How does a helical minibinder grip a surface where greasy side chains sit among charged and polar ones? That is the problem at this site on a bacterial SnoaL-like domain-containing protein, where helices, strands and loops all contribute. The structures and outcomes we will discuss are computed predictions, plausible but never measured.

Here is the target: MSIDTAEITAYLDRYARSLSDFDAEAAAGLWSIPGMIVDETFSGVLDSREAMAQGLEQSYPVYRKLGLASVGYDLLGEDHLTEGLVMVRVRWDFFDADGARLTDSIAHYLLRREDEGLRATVCVQTDDVEKLQALAAEKGVDLFAQEE

And here is the starting binder: SMVVKILLAGVRALVELAKIAIEMARGNPETVAKLQYYLSFLQRIEKRLERLDAKPSLTAADEDDVAVNRWFATKFGHQVHALKRRTIRELNQ

Folding the sequences together gives this model.
């Protein structure tokens, strides 16, 4: 049986909840080991649950400093590669404590059906760094030591 | 803090790498502009880490500053390395 959209959205709901809670261990539980995080300039393999959690949480201080309170998403596409393997395109939506939209980012996940459910094997990041720099500029937040 | 000292040394190495890559790329104005952009942020990160390294102890807010600067330094470092590889490839043509 092909992975259906209901399974994908249940997975993304759990992932969004983990991000909303800054819960790296919950997020790492949604990954295969080894897992790979990729962008245009870098590929990083994470080969333990502990390493995966540490890798995923590296961005949390940035989002926290910019006021992140909750995460939603929009499932933009599914490309079914095999019965148990789907590439999904996701827009993560980031909200502050008042429910106002802070920013978004596009990521792609290669999801595999495993005994315990769907797990990500690869994530491709596209625009998160650019989006976070723009948000900081909009808010007048000093992410770097700009003053002396 | 040993963590800040290690990070600062890494950022200083990236600053020097960006400067070298700019000289290598001087025949490509677009690449030079991109490298100068990343160099400027790495230099700002360097200054912030120098201030943090000078403190006798770090507050929780300081630890957050270290983590944010580490994250961006990592991302900008990847960009510098990619632009350098591209420049080397172009020079070999």
């Amino acid at each position: 049986m092909s992975i259906d959209t209901a399974e994908i959205t249940a997975y993304l709901d759990r992932y969004a909840r983990s991000l909303s809670d800054f819960d790296a261990e919950a997020a790492a539980g949604l990954w295969s080991i080894p897992g790979m995080i990729v962008d245009e300039t870098f590929s990083g393999v994470l080969d333990s649950r502990e390493a995966m959690a540490q890798g995923l949480e590296q961005s949390y201080p940035v989002y926290r400093k910019l006021g992140l309170a909750s995460v939603g998403y929009d499932l933009l596409g599914e490309d079914h590669l095999t019965e148990g393997l789907v590439m999904v395109r996701v827009r993560w939506d980031f909200f502050d404590a008042d429910g106002a939209r802070l920013t978004d980012s596009i990521a792609h996940y290669l999801l595999r059906r495993e005994d315990e459910g769907l797990r990500a094997t690869v994530c491709v990041q596209t625009d998160d760094v650019e989006k976070l720099q723009a948000l900081a500029a909009e808010k007048g937040v000093d992410l770097f030591a700009q003053e002396e | 803090s040993m963590v800040v000292k290690i990070l600062l040394a890494g950022v200083r190495a990236l600053v020097e790498l960006a400067k070298i890559a700019i000289e290598m790329a001087r025949g490509n104005p677009e690449t030079v502009a991109k490298l100068q952009y990343y160099l400027s942020f790495l230099q700002r990160i360097e200054k912030r880490l120098e201030r943090l390294d000078a403190k006798p102890s770090l507050t929780a807010a300081d630890e957050d500053d270290v983590a944010v600067n580490r994250w961006f330094a990592t991302k900008f470092g990847h960009q510098v390395h990619a632009l350098k590889r591209r420049t080397i490839r172009e020079l070999n043509q």

The binder's second helix lies against target F144, while its third runs from target K65 past V129 to F42. We compare each variant with the template, meaning the best design so far, and every mutation is in the binder.

Here's the takeaway for N69->P: predicted binding deteriorates sharply. The asparagine only grazes target L143 and F144, yet with proline the binder cannot be placed reliably. Proline lacks a backbone NH, so it probably disrupts the third helix.

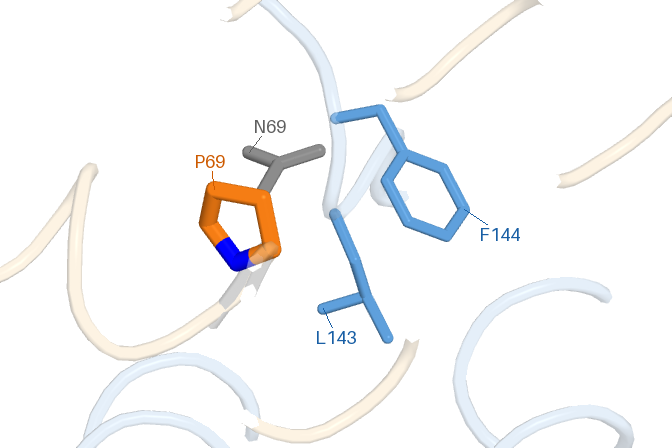
N69->P near target L143 and F144, with the old side chain gray, the new one orange and target residues blue. These views use one predicted model apiece and draw its polar contacts as dashes; the text counts only contacts that most of the models share.

In this binder, H78->T is expected to reduce binding greatly. The third-helix histidine rests against target F42, and with threonine no dependable complex emerges. A short, branched side chain may be a poor substitute for that ring.

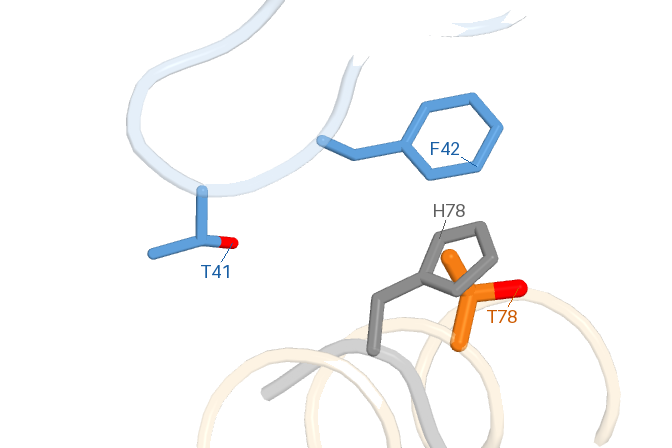
H78->T beside target T41 and F42.

Modelled binding strength for the F72->W variant seems far lower than for the template. Both rings reach from the third helix to target Q133, L143 and F144, but tryptophan trades V62 for V129 and L132. Binder W71 meanwhile loses target V129, suggesting that the larger ring crowds its neighbour.

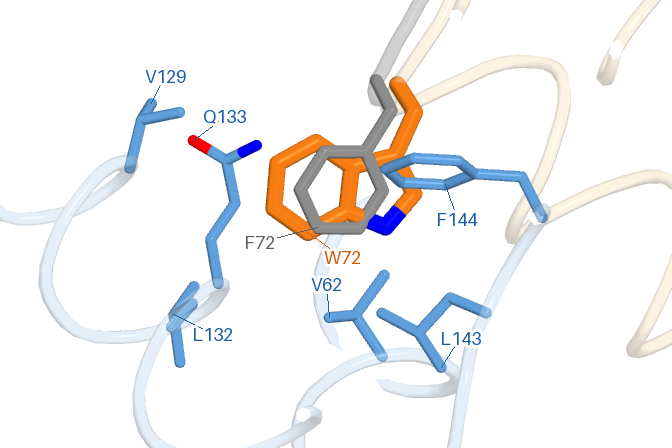
F72->W among target V62, V129, L132 and F144.

The takeaway for R51->L/H78->M is that computed binding falls steeply. In the template, second-helix R51 hydrogen-bonds to the backbone of target E147, and H78 meets target F42. The variant's placement is uncertain, and we cannot divide the blame.

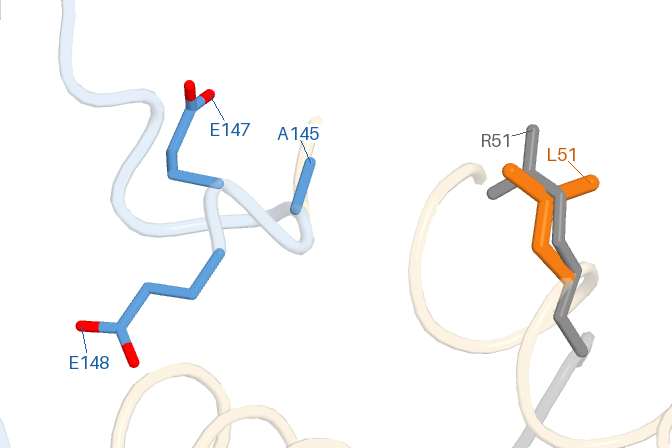
R51->L near target A145, E147 and E148.

In this binder, K75->I greatly reduces predicted binding. The third-helix lysine lies against target V129. Isoleucine is hydrophobic like that valine, yet it yields no convincing bound arrangement.

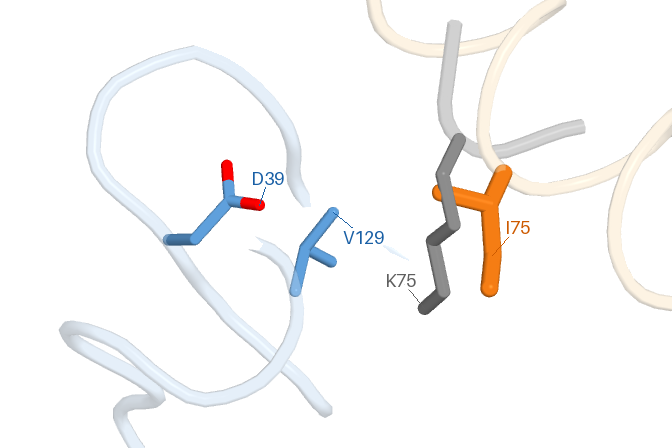
K75->I beside target D39 and V129.

Computed binding for F41->Y/K75->L looks far weaker than for the template. These mutations add a hydroxyl to the second-helix ring touching target F144 and remove the charge beside target V129. The new contacts are too uncertain to interpret.

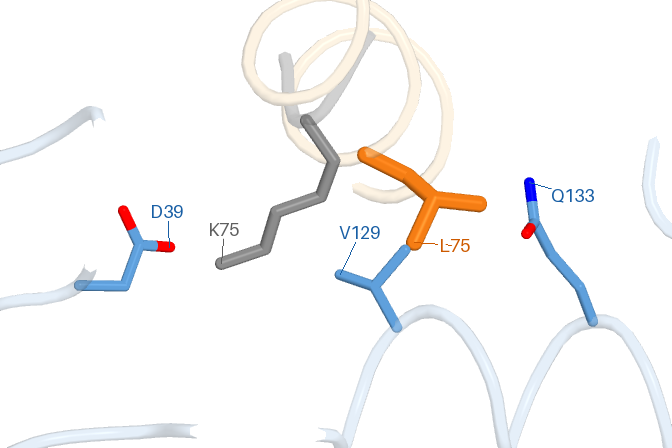
K75->L near target D39, V129 and Q133.

For K75->H, the takeaway is a large predicted loss of binding. Histidine still touches target V129, and binder Q79 even gains a hydrogen bond to target T41, so the contacts don't explain it. Lysine's reach and dependable charge, absent from all three replacements, may be what matters.

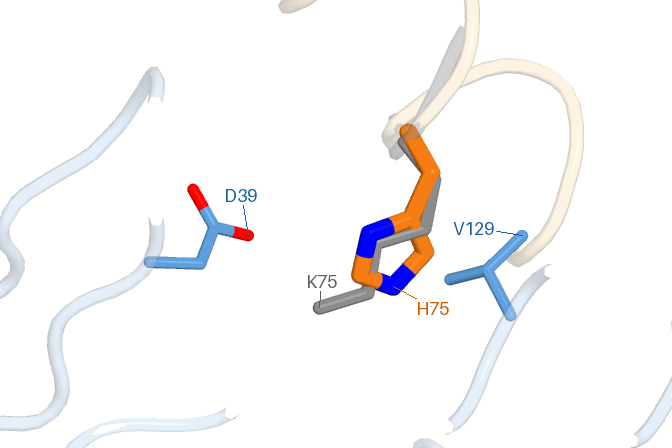
K75->H beside target D39 and V129.

In this binder, Q79->R is predicted to boost binding. The third-helix glutamine only brushes target T41, whereas arginine settles against T41 and V129 and forms a salt bridge with E130. Its long, positively charged side chain plausibly suits a hydrophobic patch with an acidic edge. Binder R44 and I45 also pick up target L143, which binder V68 releases. This becomes our template.

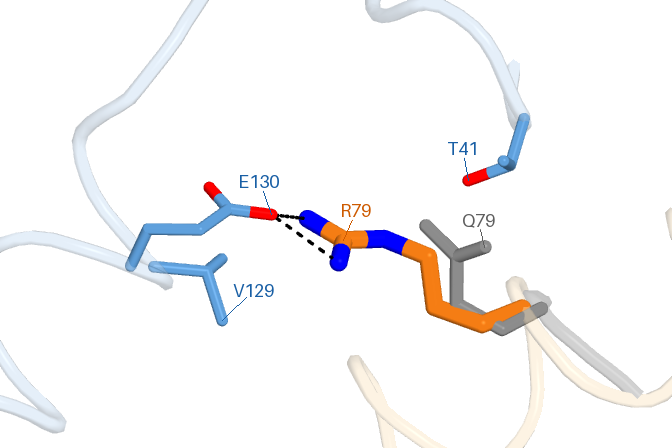
Q79->R with target T41, V129 and E130.

Predicted binding strength for W71->Y/R79->K seems lower than for that template. On the third helix, tyrosine keeps tryptophan's contacts with target S59, V62 and L132 but loses Q58 and V129. Lysine preserves the salt bridge to target E130 but also leaves V129. Uncovering that valine may be the cost, though neither mutation is isolated.

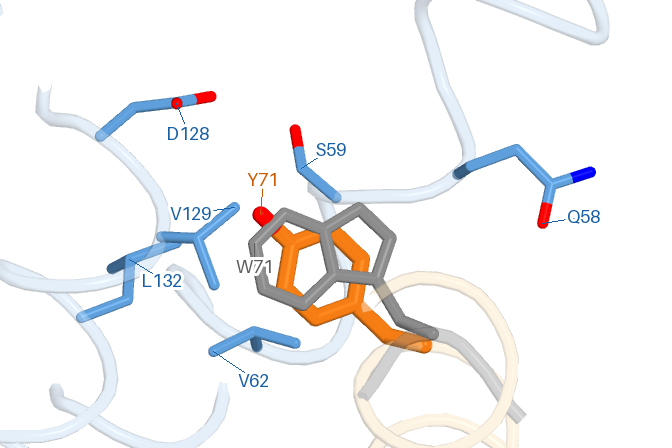
W71->Y among target Q58, V62, V129 and L132.

Here's the takeaway for R51->Q: modelled binding holds steady. The arginine has no stable partner in this template, while glutamine hydrogen-bonds to target Q146 and the E147 backbone. Binder R44 gains a salt bridge to target D142, but it and I45 let go of target L143. These exchanges may cancel, and the template stays.

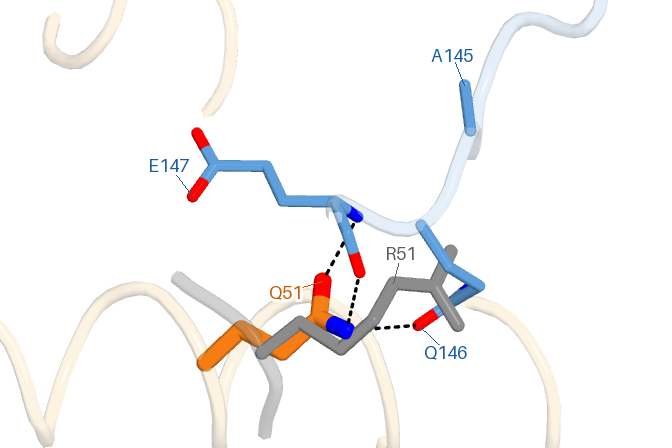
R51->Q near target A145, Q146 and E147.

In this binder, I45->V/W71->L is expected to weaken binding severely. Both side chains shrink, one on the second helix against target L143, the other in the broad patch around target V62, V129 and L132. No trustworthy complex results, perhaps because too much hydrophobic surface is gone.

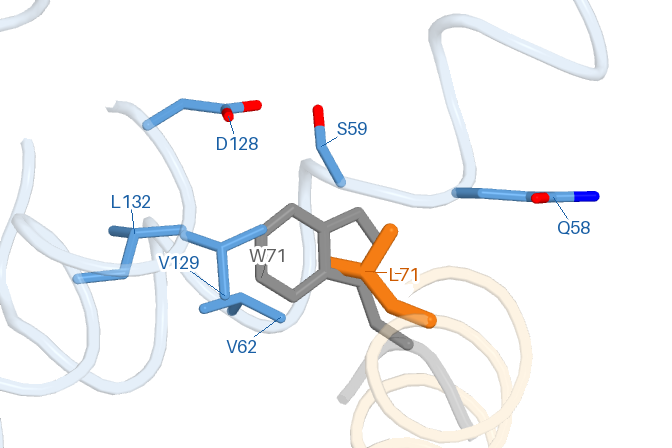
W71->L among target V62, V129 and L132.

Computed binding strength for F41->Q/W71->Y seems level with the template. Glutamine largely gives up phenylalanine's contact with target F144, and tyrosine again loses target Q58 and V129. Possibly in compensation, binder I45 and R48 engage target F144, while binder R44 pairs with target D142. This variant is not kept.

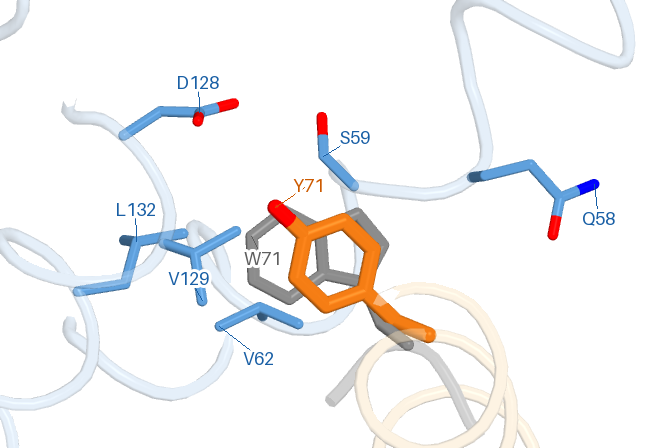
W71->Y with target Q58, S59, V62 and V129.

The takeaway for F41->Q/A67->G is that predicted binding improves. Both positions lose contact: glutamine only skims target F144, and glycine lacks the third-helix methyl group that rested on target P61. Binder R44 and I45 shift from target L143 to D142 and F144 respectively, and binder R48 hydrogen-bonds to the backbone of target A145. That rearrangement may help, but neither mutation can claim the credit alone. Both enter the template.

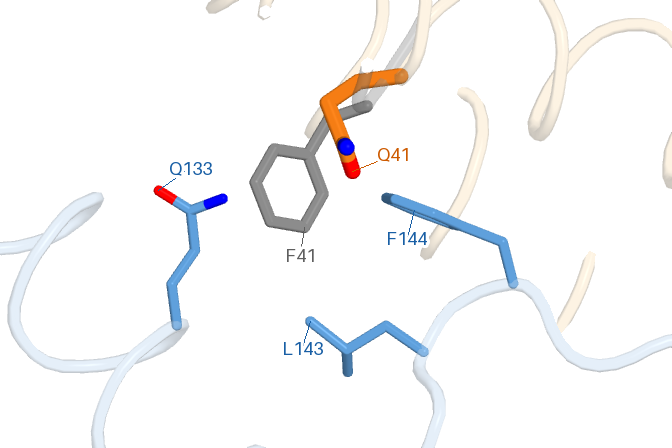
F41->Q near target Q133, L143 and F144.

In this binder, D65->Y/A82->E reduces computed binding. Both sit on the third helix. Tyrosine lies along target A145 to E147, removing a negative charge near E147 but sacrificing aspartate's salt bridge to target K65. Glutamate touches target T41, as alanine does. The lost bridge may be responsible, or the added charge at position 82, and the template is unchanged.

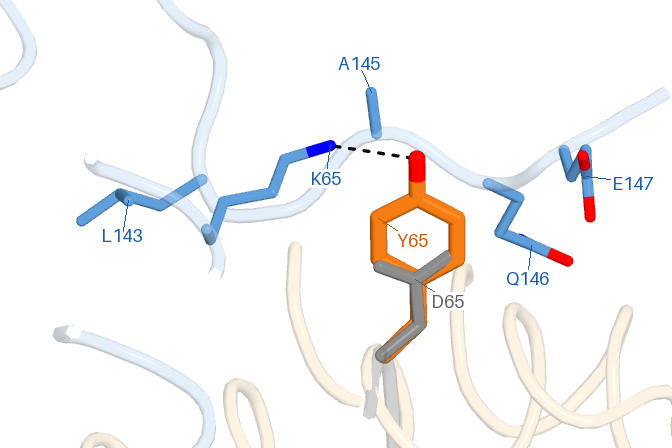
D65->Y with target K65, A145, Q146 and E147.

Predicted binding strength for R51->Q/D64->E seems higher than for the template. Glutamine keeps the contacts that arginine now makes with target Q146 and E147. On the third helix, the longer glutamate retains target P61 and exchanges a salt bridge with R64 for packing along R64 and K65. Binder R44 also adds hydrogen bonds to target F144 and Q146. R51->Q alone was neutral, which hints at D64->E, but that was on a different template. Both are kept.

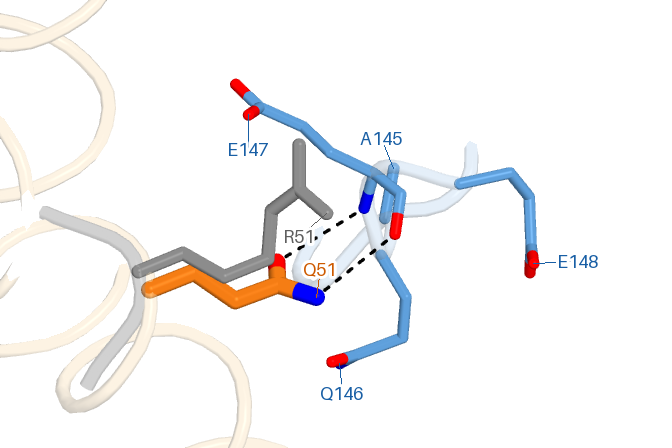
R51->Q beside target Q146, E147 and E148.

The best design overall therefore carries F41->Q/R51->Q/D64->E/A67->G/Q79->R, and is predicted to bind far better than the start, with a confidently modelled interface.

Its sequence is: SMVVKILLAGVRALVELAKIAIEMARGNPETVAKLQYYLSQLQRIEKRLEQLDAKPSLTAADEEDVGVNRWFATKFGHRVHALKRRTIRELNQ

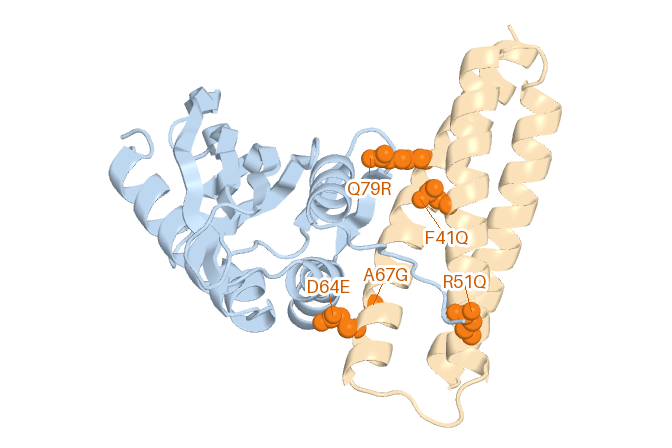
The whole final complex, with the target pale blue, the binder pale orange and side chains that differ from the start as orange spheres.

So what does this target want? The predictions favor an aromatic centre on the binder's third helix: W71 across target V62, V129 and L132, F72 and F76 against target F144, and H78 on target F42. Beside it they favor long, positive side chains, with K75 on target V129 and R79 reaching target E130, and acidic residues at binder positions 64 and 65 facing target R64 and K65. On the second helix, R44, I45, R48 and Q51 follow the target's loop from D142 to E147, while glutamine at 41 and glycine at 67 are favored as a pair. The predictions argue against proline within the third helix, a bulkier ring at 72, shrinking 45 and 71 together, and every replacement tried for K75 or H78.